# Side-chain replacements in a minibinder against a Fis family regulator

The site on this Fis family transcriptional regulator from Comamonas posed a problem of mixed chemistry. Its helices placed greasy side chains beside charged and polar ones, so a binder had to bury the former without leaving the latter cut off from both water and partners. All structures and outcomes here came from a structural model and are plausible predictions, unchecked by experiment.

Target sequence: MSRTRFFRSGGKPQGDPLKAINHHHTLLKAQEVADTMQPLRDGFGVMRAGVASHDHYVVVYTIFRIASEIEKQGVVRGLAEHIQQALQACDSYYSRCMCADVWTAHELEFSELDAMANMIELHEFQLKQLTLAELHAAARKLIARTQSTGGEVYRADIDLKNMKPMQQQKQGVPA

Starting binder, the first template: MKEEERRRERAEVLSTIVDIFGRIYGNPSDFLRFVLILLRFIAYGRSLRSLFRDLFEFSDDDELAEEAVEFLEKFLER

Modelled complex:
């Protein structure tokens, strides 16, 4: 069985590493911004409809957490209060939906809806000011921060029957 | 004491994984999917083998698979 080809050595010449590096450090294209915003808009829409799963919430929450890391970078500034309001709305919603380790879909309260809707538009504004490298750096900071805090929000123990199976406990698989 | 060493080792592995897979994802939407996989890995405390399986199933990128396999093999030798 041959190894998967490393296409840079035998592939198309347009794979110039300098061009890839330069693309990484240019502003996100309009379509890239739109594609990145789509999961956020979809998740918010399901939350607004009152039928969101824990996974829909996690998508929205994670993106707002990335927005917070972007603010801390200082490339795009002035959004701290709006981000805080959106994260507080997330926490309030989470506390209502996640009771005794059971997720139950709830509607957003008016103030939560307002804070999140505003943050969604502000996040699009952030993305229009970023390079791909800067977005990656913000996400890397979020991963490091979540590593130190344990990531409780990302657990979905109560809905596992309706979700993709977790792999760590199947039939004694070693760690 | 051994638990502290394991925690540091996991942090180094996660940092390396982010570097490897961050270079491959040129699409911000696909990168965000990758971030969600890592965050779930952190939250569930799953093994490195299960993390790589999720990453392989997420991506059909052969280059990603080769780099991830090589990285995993290096850490499993420890």
């Amino acid at each position: 069985m041959s190894r998967t080809r490393f296409f840079r050595s035998g592939g198309k010449p347009q794979g110039d590493p300098l061009k890839a590096i330069n693309h990484h450090h240019t502003l996100l294209k309009a379509q890239e911004v739109a594609d990145t915003m789509q999961p956020l808009r979809d998740g918010f829409g399901v939350m607004r409809a009152g039928v969101a799963s824990h996974d829909h919430y996690v998508v929205v929450y994670t993106i707002f957490r990335i927005a917070s890391e972007i603010e801390k970078q200082g490339v795009v500034r002035g959004l701290a209060e709006h981000i805080q309001q959106a994260l507080q709305a997330c926490d309030s919603y989470y506390s209502r939906c996640m009771c005794a380790d059971v997720w139950t879909a709830h509607e957003l309260e008016f103030s939560e809806l307002d804070a999140m809707a505003n943050m969604i538009e502000l996040h699009e504004f952030q993305l229009k000011q970023l390079t791909l490298a800067e977005l990656h750096a913000a996400a890397r900071k979020l991963i490091a921060r979540t590593q130190s805090t344990g990531g409780e929000v990302y657990r979905a123990d109560i809905d596992l029957k309706n979700m993709k199976p977790m792999q760590q406990q199947k039939q004694g698989v070693p760690a | 004491m051994k638990e502290e060493e394991r925690r540091r080792e996991r942090a180094e592995v996660l940092s390396t994984i982010v570097d490897i897979f961050g270079r491959i994802y040129g699409n911000p939407s696909d990168f965000l999917r990758f971030v969600l996989i890592l965050l779930r890995f952190i939250a569930y405390g799953r093994s490195l083998r299960s993390l790589f399986r999720d990453l392989f199933e997420f991506s059909d990128d052969d280059e990603l698979a080769e780099e991830a396999v090589e990285f995993l093999e290096k850490f499993l030798e420890r």

## R7H+F31L+E57R

Binder F31 rested on target H136 and A139, R7 grazed target Q147, and E57 had no lasting contact. The replacements were predicted to be tolerated, with about the same affinity, and the template was kept. In a shifted pose, L31 held the same partners and added target L135, while H7 and R57 made no stable contact. Leucine apparently supplied enough nonpolar surface to stand in for the ring.

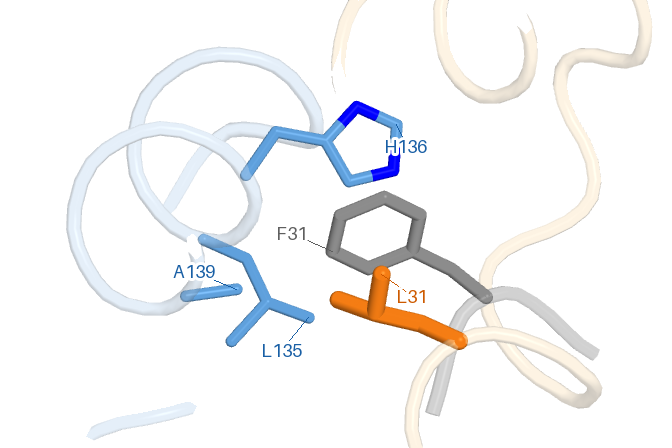
Binder F31L beside target L135, H136 and A139, with the old side chain gray, the new one orange and the target's residues blue. Dashes in these pictures mark polar contacts in a single prediction; only those that persist from model to model count as bonds in the text.

## P28Q+L39Y+S47A

Binder P28 lay against target E32, T36 and L132, and L39 against target I143, T146 and Y154; S47 was off the interface. This variant was a poorer predicted binder and could not be placed reliably. Tyrosine may have been too bulky at 39, or glutamine too polar at 28.

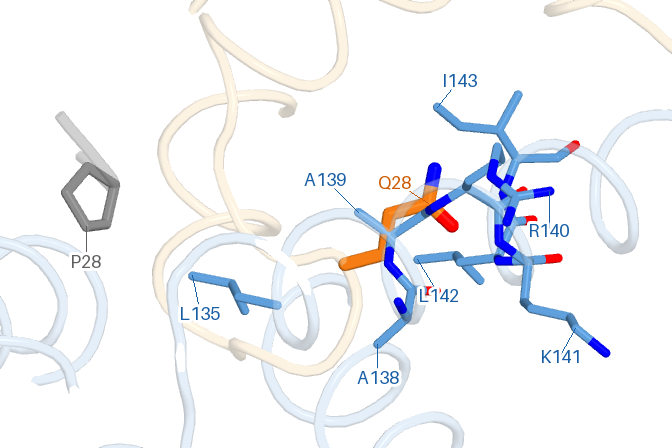
P28Q, overlaid on the template's pose, with target L135, A139 and I143.

## V35E+R40N+I42M

Binder V35 touched target I143, R40 formed a salt bridge with target D55, and I42 met target T146 and Q147. Predicted affinity decreased, and no dependable binding mode emerged. Putting a carboxylate against isoleucine and removing the charge that paired with D55 were both plausible causes.

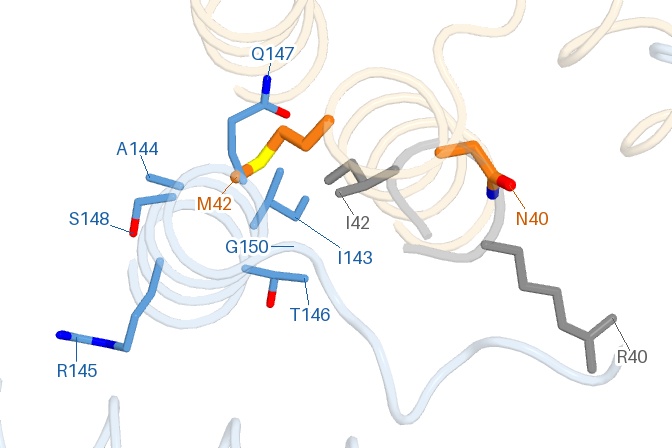
I42M and R40N, overlaid on the template's pose, with target I143, T146 and Q147.

## F31Q+A43W+R53S

Binder F31 covered target H136 and A139, A43 sat against target G151 and Y154, and R53 had no regular partner. The combination was predicted to be damaging, leaving the complex uncertain. Tryptophan may not have fitted alanine's space, and glutamine would have made the contact at 31 more polar.

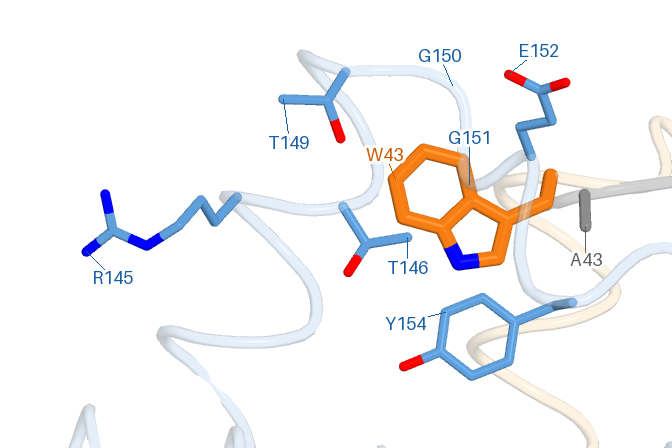
A43W, overlaid on the template's pose, with target T146, G151 and Y154.

## R7L+V35H+A43H

Binder R7 brushed target Q147, V35 leaned on target I143, and A43 adjoined target G151 and Y154. The result was a poorer predicted binder with no trustworthy pose. Each histidine put a polar ring where a small nonpolar side chain had been, so either could have disturbed the fit.

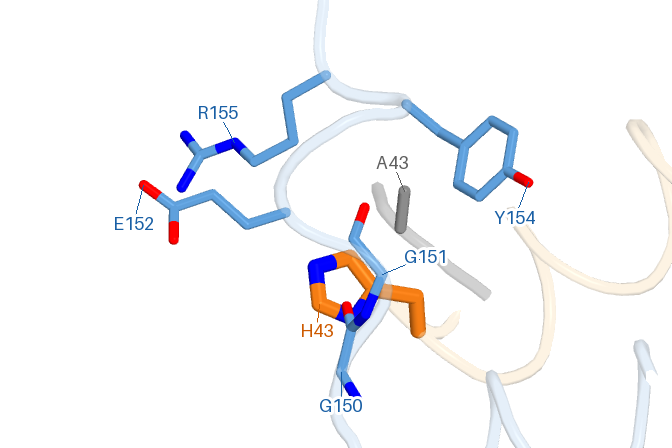
A43H, overlaid on the template's pose, with target G151, Y154 and R155.

## L14H+S47F+S50Y

Binder L14 only skimmed target Q147, and neither serine held a contact. Predicted affinity fell, and the binder's placement became uncertain. Such sparse contacts did not explain the loss.

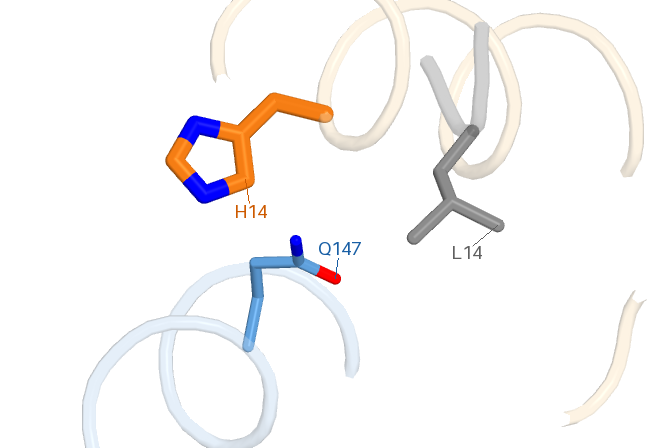
L14H, overlaid on the template's pose, with target Q147.

## G26D+Y44F+F56R

Binder G26 lightly touched target E32 and L132, while F56 was off the interface. Y44 lay on target R155 and A156 and hydrogen-bonded to the A156 backbone. This variant was a better predicted binder and became the template.

The pose moved: D26 met target H23, F44 lay along target Y154, R155 and A156, and R56 stayed unpaired. Binder I37, L39 and R40 gained target M163, L142 and Y154, respectively. Broader packing may have outweighed the lost hydrogen bond, though no single replacement could be credited.

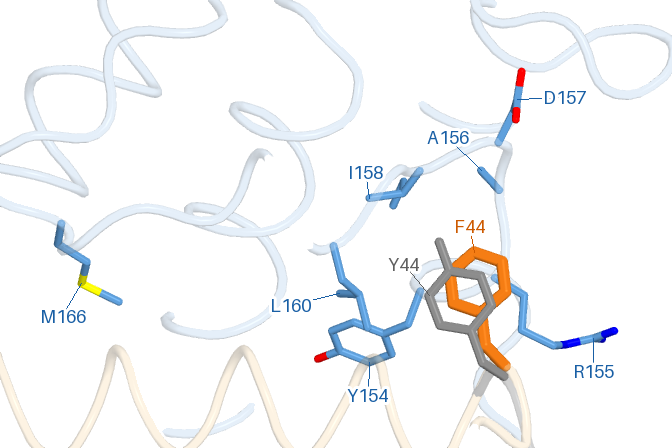
Y44F beside target Y154, R155 and A156.

## V35D+R40L+E63L

Binder V35 now contacted target A139 and I143. R40 paired with target D55 and lay against target V58, Y154, I158, L160 and M163, while E63 had no partner. Predicted affinity decreased sharply, and no reliable pose was found. The likely liabilities again were an acid facing a nonpolar patch and the loss of the salt bridge.

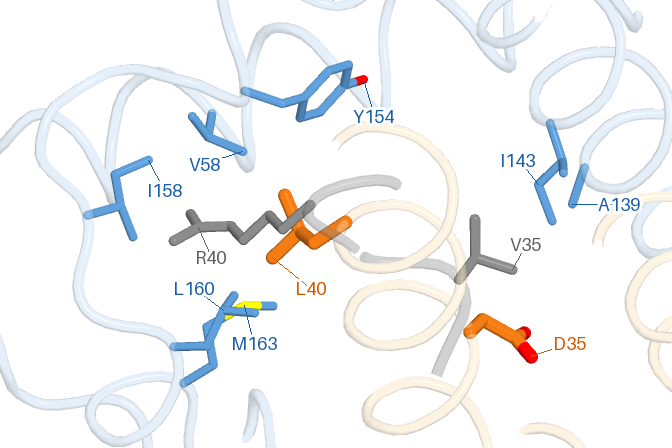
R40L and V35D, overlaid on the template's pose, with target V58, A139, I143 and Y154.

## L39M+R40K+I42T

Binder L39 touched target L142, I143, T146 and Y154, R40 bridged to target D55 amid its nonpolar neighbors, and I42 met target T146 and Q147. The set was predicted to be strongly advantageous and became the template, carrying G26D+Y44F+F56R with it.

In a shifted pose, M39 spanned target Y61, T62, L142, I143 and T146. K40 kept only the salt bridge, and T42 added a hydrogen bond to target T146. Binder L14, L32 and L36 gained target Q147, I63 and V59, respectively, while I37 left target M163 and A43 left target G151 and Y154. A flexible methionine and a well-placed hydroxyl may together have seated the binder better between the target's helices.

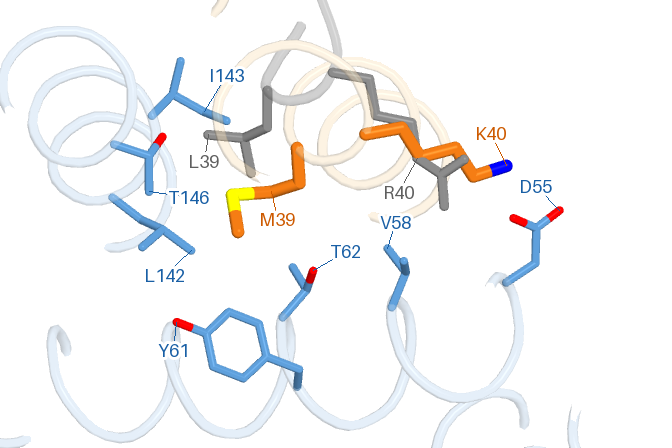
L39M and R40K beside target D55, Y61, T62, L142, I143 and T146.

## A11V+S29A+F31L

Binder A11 nestled against target A144, Q147 and S148, S29 hydrogen-bonded to the backbone of target D35, and F31 lay on target H136 and A139. The variant was a much poorer predicted binder.

As the pose shifted, V11 lost its partners, A29 merely touched target D35, and binder K40 lost its salt bridge. L31 made the same contacts as when it was tolerated earlier. That pointed toward crowding at 11 or the missing hydroxyl at 29, although the template had changed in between.

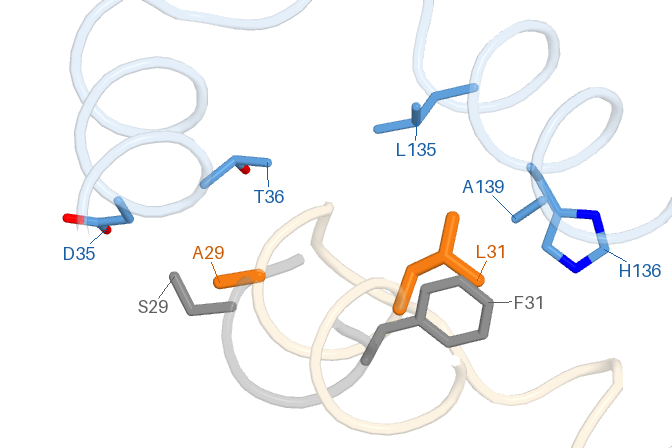
F31L and S29A beside target D35, L135, H136 and A139.

## R7A+L14V+L36A

Binder R7 now hydrogen-bonded to the backbone of target S148 and lay against S148 and G150. L14 touched target I143 and Q147, and L36 covered target V58, V59 and T62. Predicted affinity went down. The pose changed, A7 lost contact, V14 lost target I143, and A36 lost target V58. The shorter side chains probably gave up more than new contacts at binder S29 and L32 recovered.

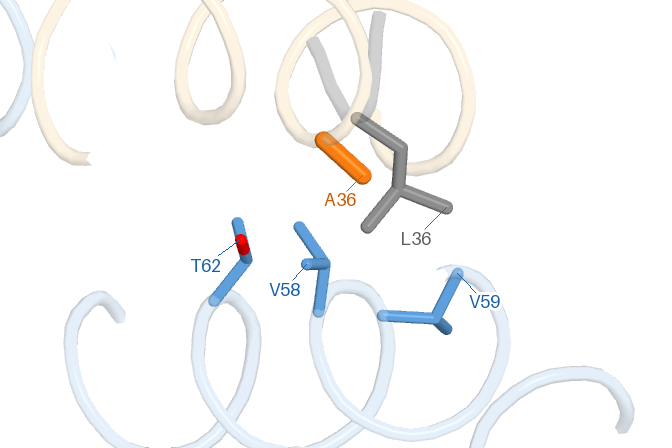
L36A beside target V58, V59 and T62.

## R7L+V35M+L38V

Binder R7 engaged target S148 and G150, V35 sat on target A139 and I143, and L38 also met I143. These replacements were predicted to be severely damaging.

M35 and V38 kept their partners, but L7 only grazed target E152 and R155. The binder shifted, and its T42 and A43 lost their hydrogen bond and packing, respectively, with target T146. Losing arginine's hydrogen bond or reshaping the surface against I143 could have been responsible.

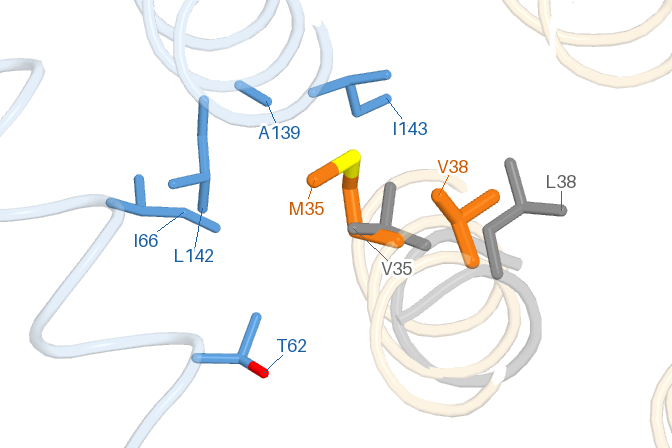
V35M and L38V beside target A139, L142 and I143.

## R7H+G22V+L48P

Binder R7 reached the backbone of target S148, G22 skimmed target H24 and H136, and L48 was off the interface. Predicted affinity dropped steeply. H7 only brushed target Q147 and G150, V22 grazed target H136, and P48 made no contact.

R7H had been tolerated when arginine contributed little, but here it removed a hydrogen bond. Proline may also have strained the binder's third helix.

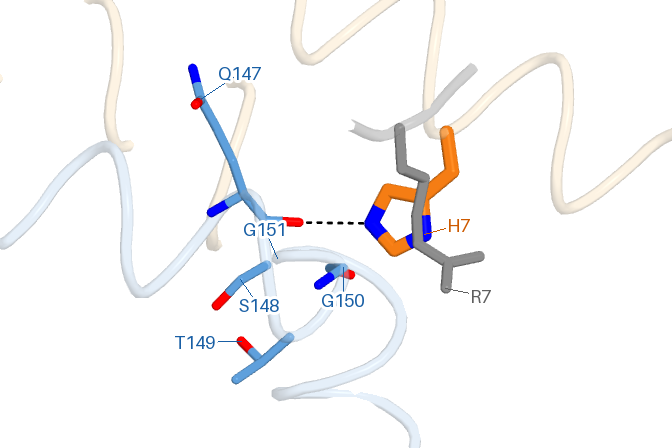
R7H beside target Q147, S148 and G150.

## S15Q+V18Y+A43E

Binder S15 lightly touched target R140 and A144, V18 rested on target R140 and I143, and A43 on target T146. This was a poorer predicted binder. In the altered pose, Q15 and Y18 had no stable partners, E43 met target Y154, and binder T42 lost its hydrogen bond. The larger side chains may have pushed the helices out of position.

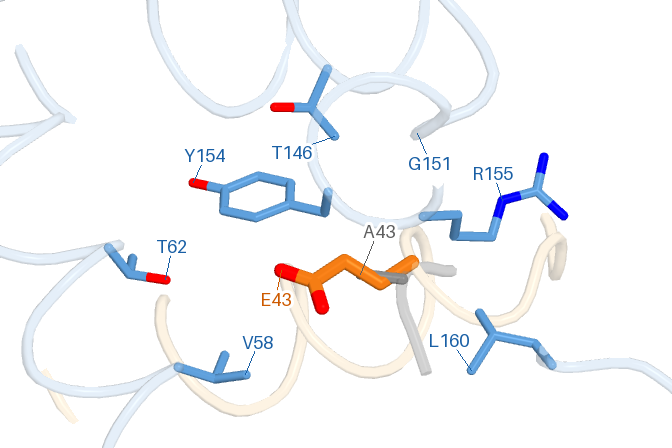
A43E beside target T146, G151 and Y154.

## L14N+K40E+F44M

Binder L14 met target I143 and Q147, K40 paired with target D55, and F44 sat among target H54, Y57, V58, Y61 and Y94. The combination was predicted to be highly damaging and yielded no credible pose. Glutamate would likely have repelled D55, though lost packing at 14 and 44 could also have contributed.

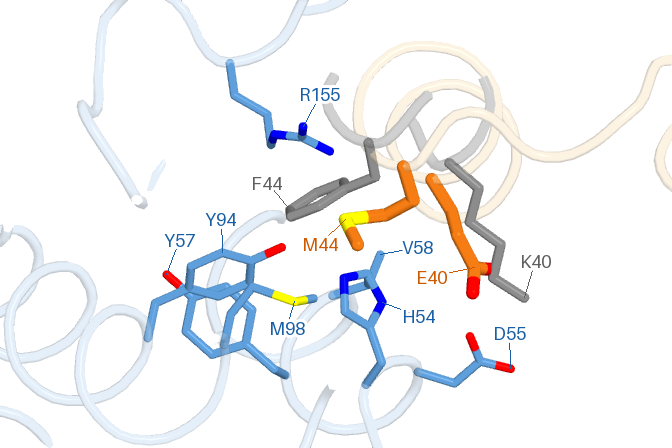
F44M and K40E, overlaid on the template's pose, with target H54, D55, Y57, V58 and Y94.

## The resulting design

The best design carried G26D+L39M+R40K+I42T+Y44F+F56R. It was a far better predicted binder than the start, with a confidently modelled interface.

Its sequence: MKEEERRRERAEVLSTIVDIFGRIYDNPSDFLRFVLILMKFTAFGRSLRSLFRDLREFSDDDELAEEAVEFLEKFLER

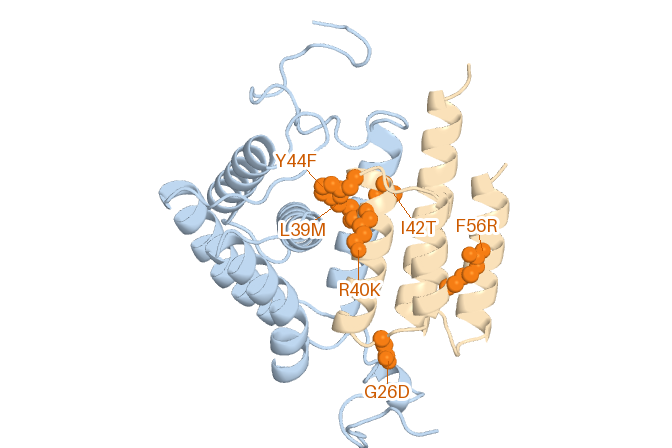
The whole final complex, with the target pale blue, the binder pale orange and side chains that differ from the start as orange spheres.

## What the predictions favored

The predictions favored a nonpolar core centered on the binder's second helix. Binder L14, V18, V35, L38 and M39 gathered around target I143, F31 covered target H136 and A139, and L32 and L36 met the helix bearing target V58 to I63. Binder F44 sat among target Y57, Y61 and Y94, and small alanines suited binder positions 11 and 43.

Around that core, they favored a positive charge at binder position 40 for target D55, which binder R46 also paired with. Hydrogen bonds ran from binder T42 to target T146, and from binder R7 and S29 to the backbones of target S148 and D35.

Since replacements always came in groups, the individual preferences remained inferences. The predictions argued against polar or charged side chains at binder position 35, a neutral or acidic residue at 40, extra bulk at 11, 18 or 43, and shortening side chains that already reached the target.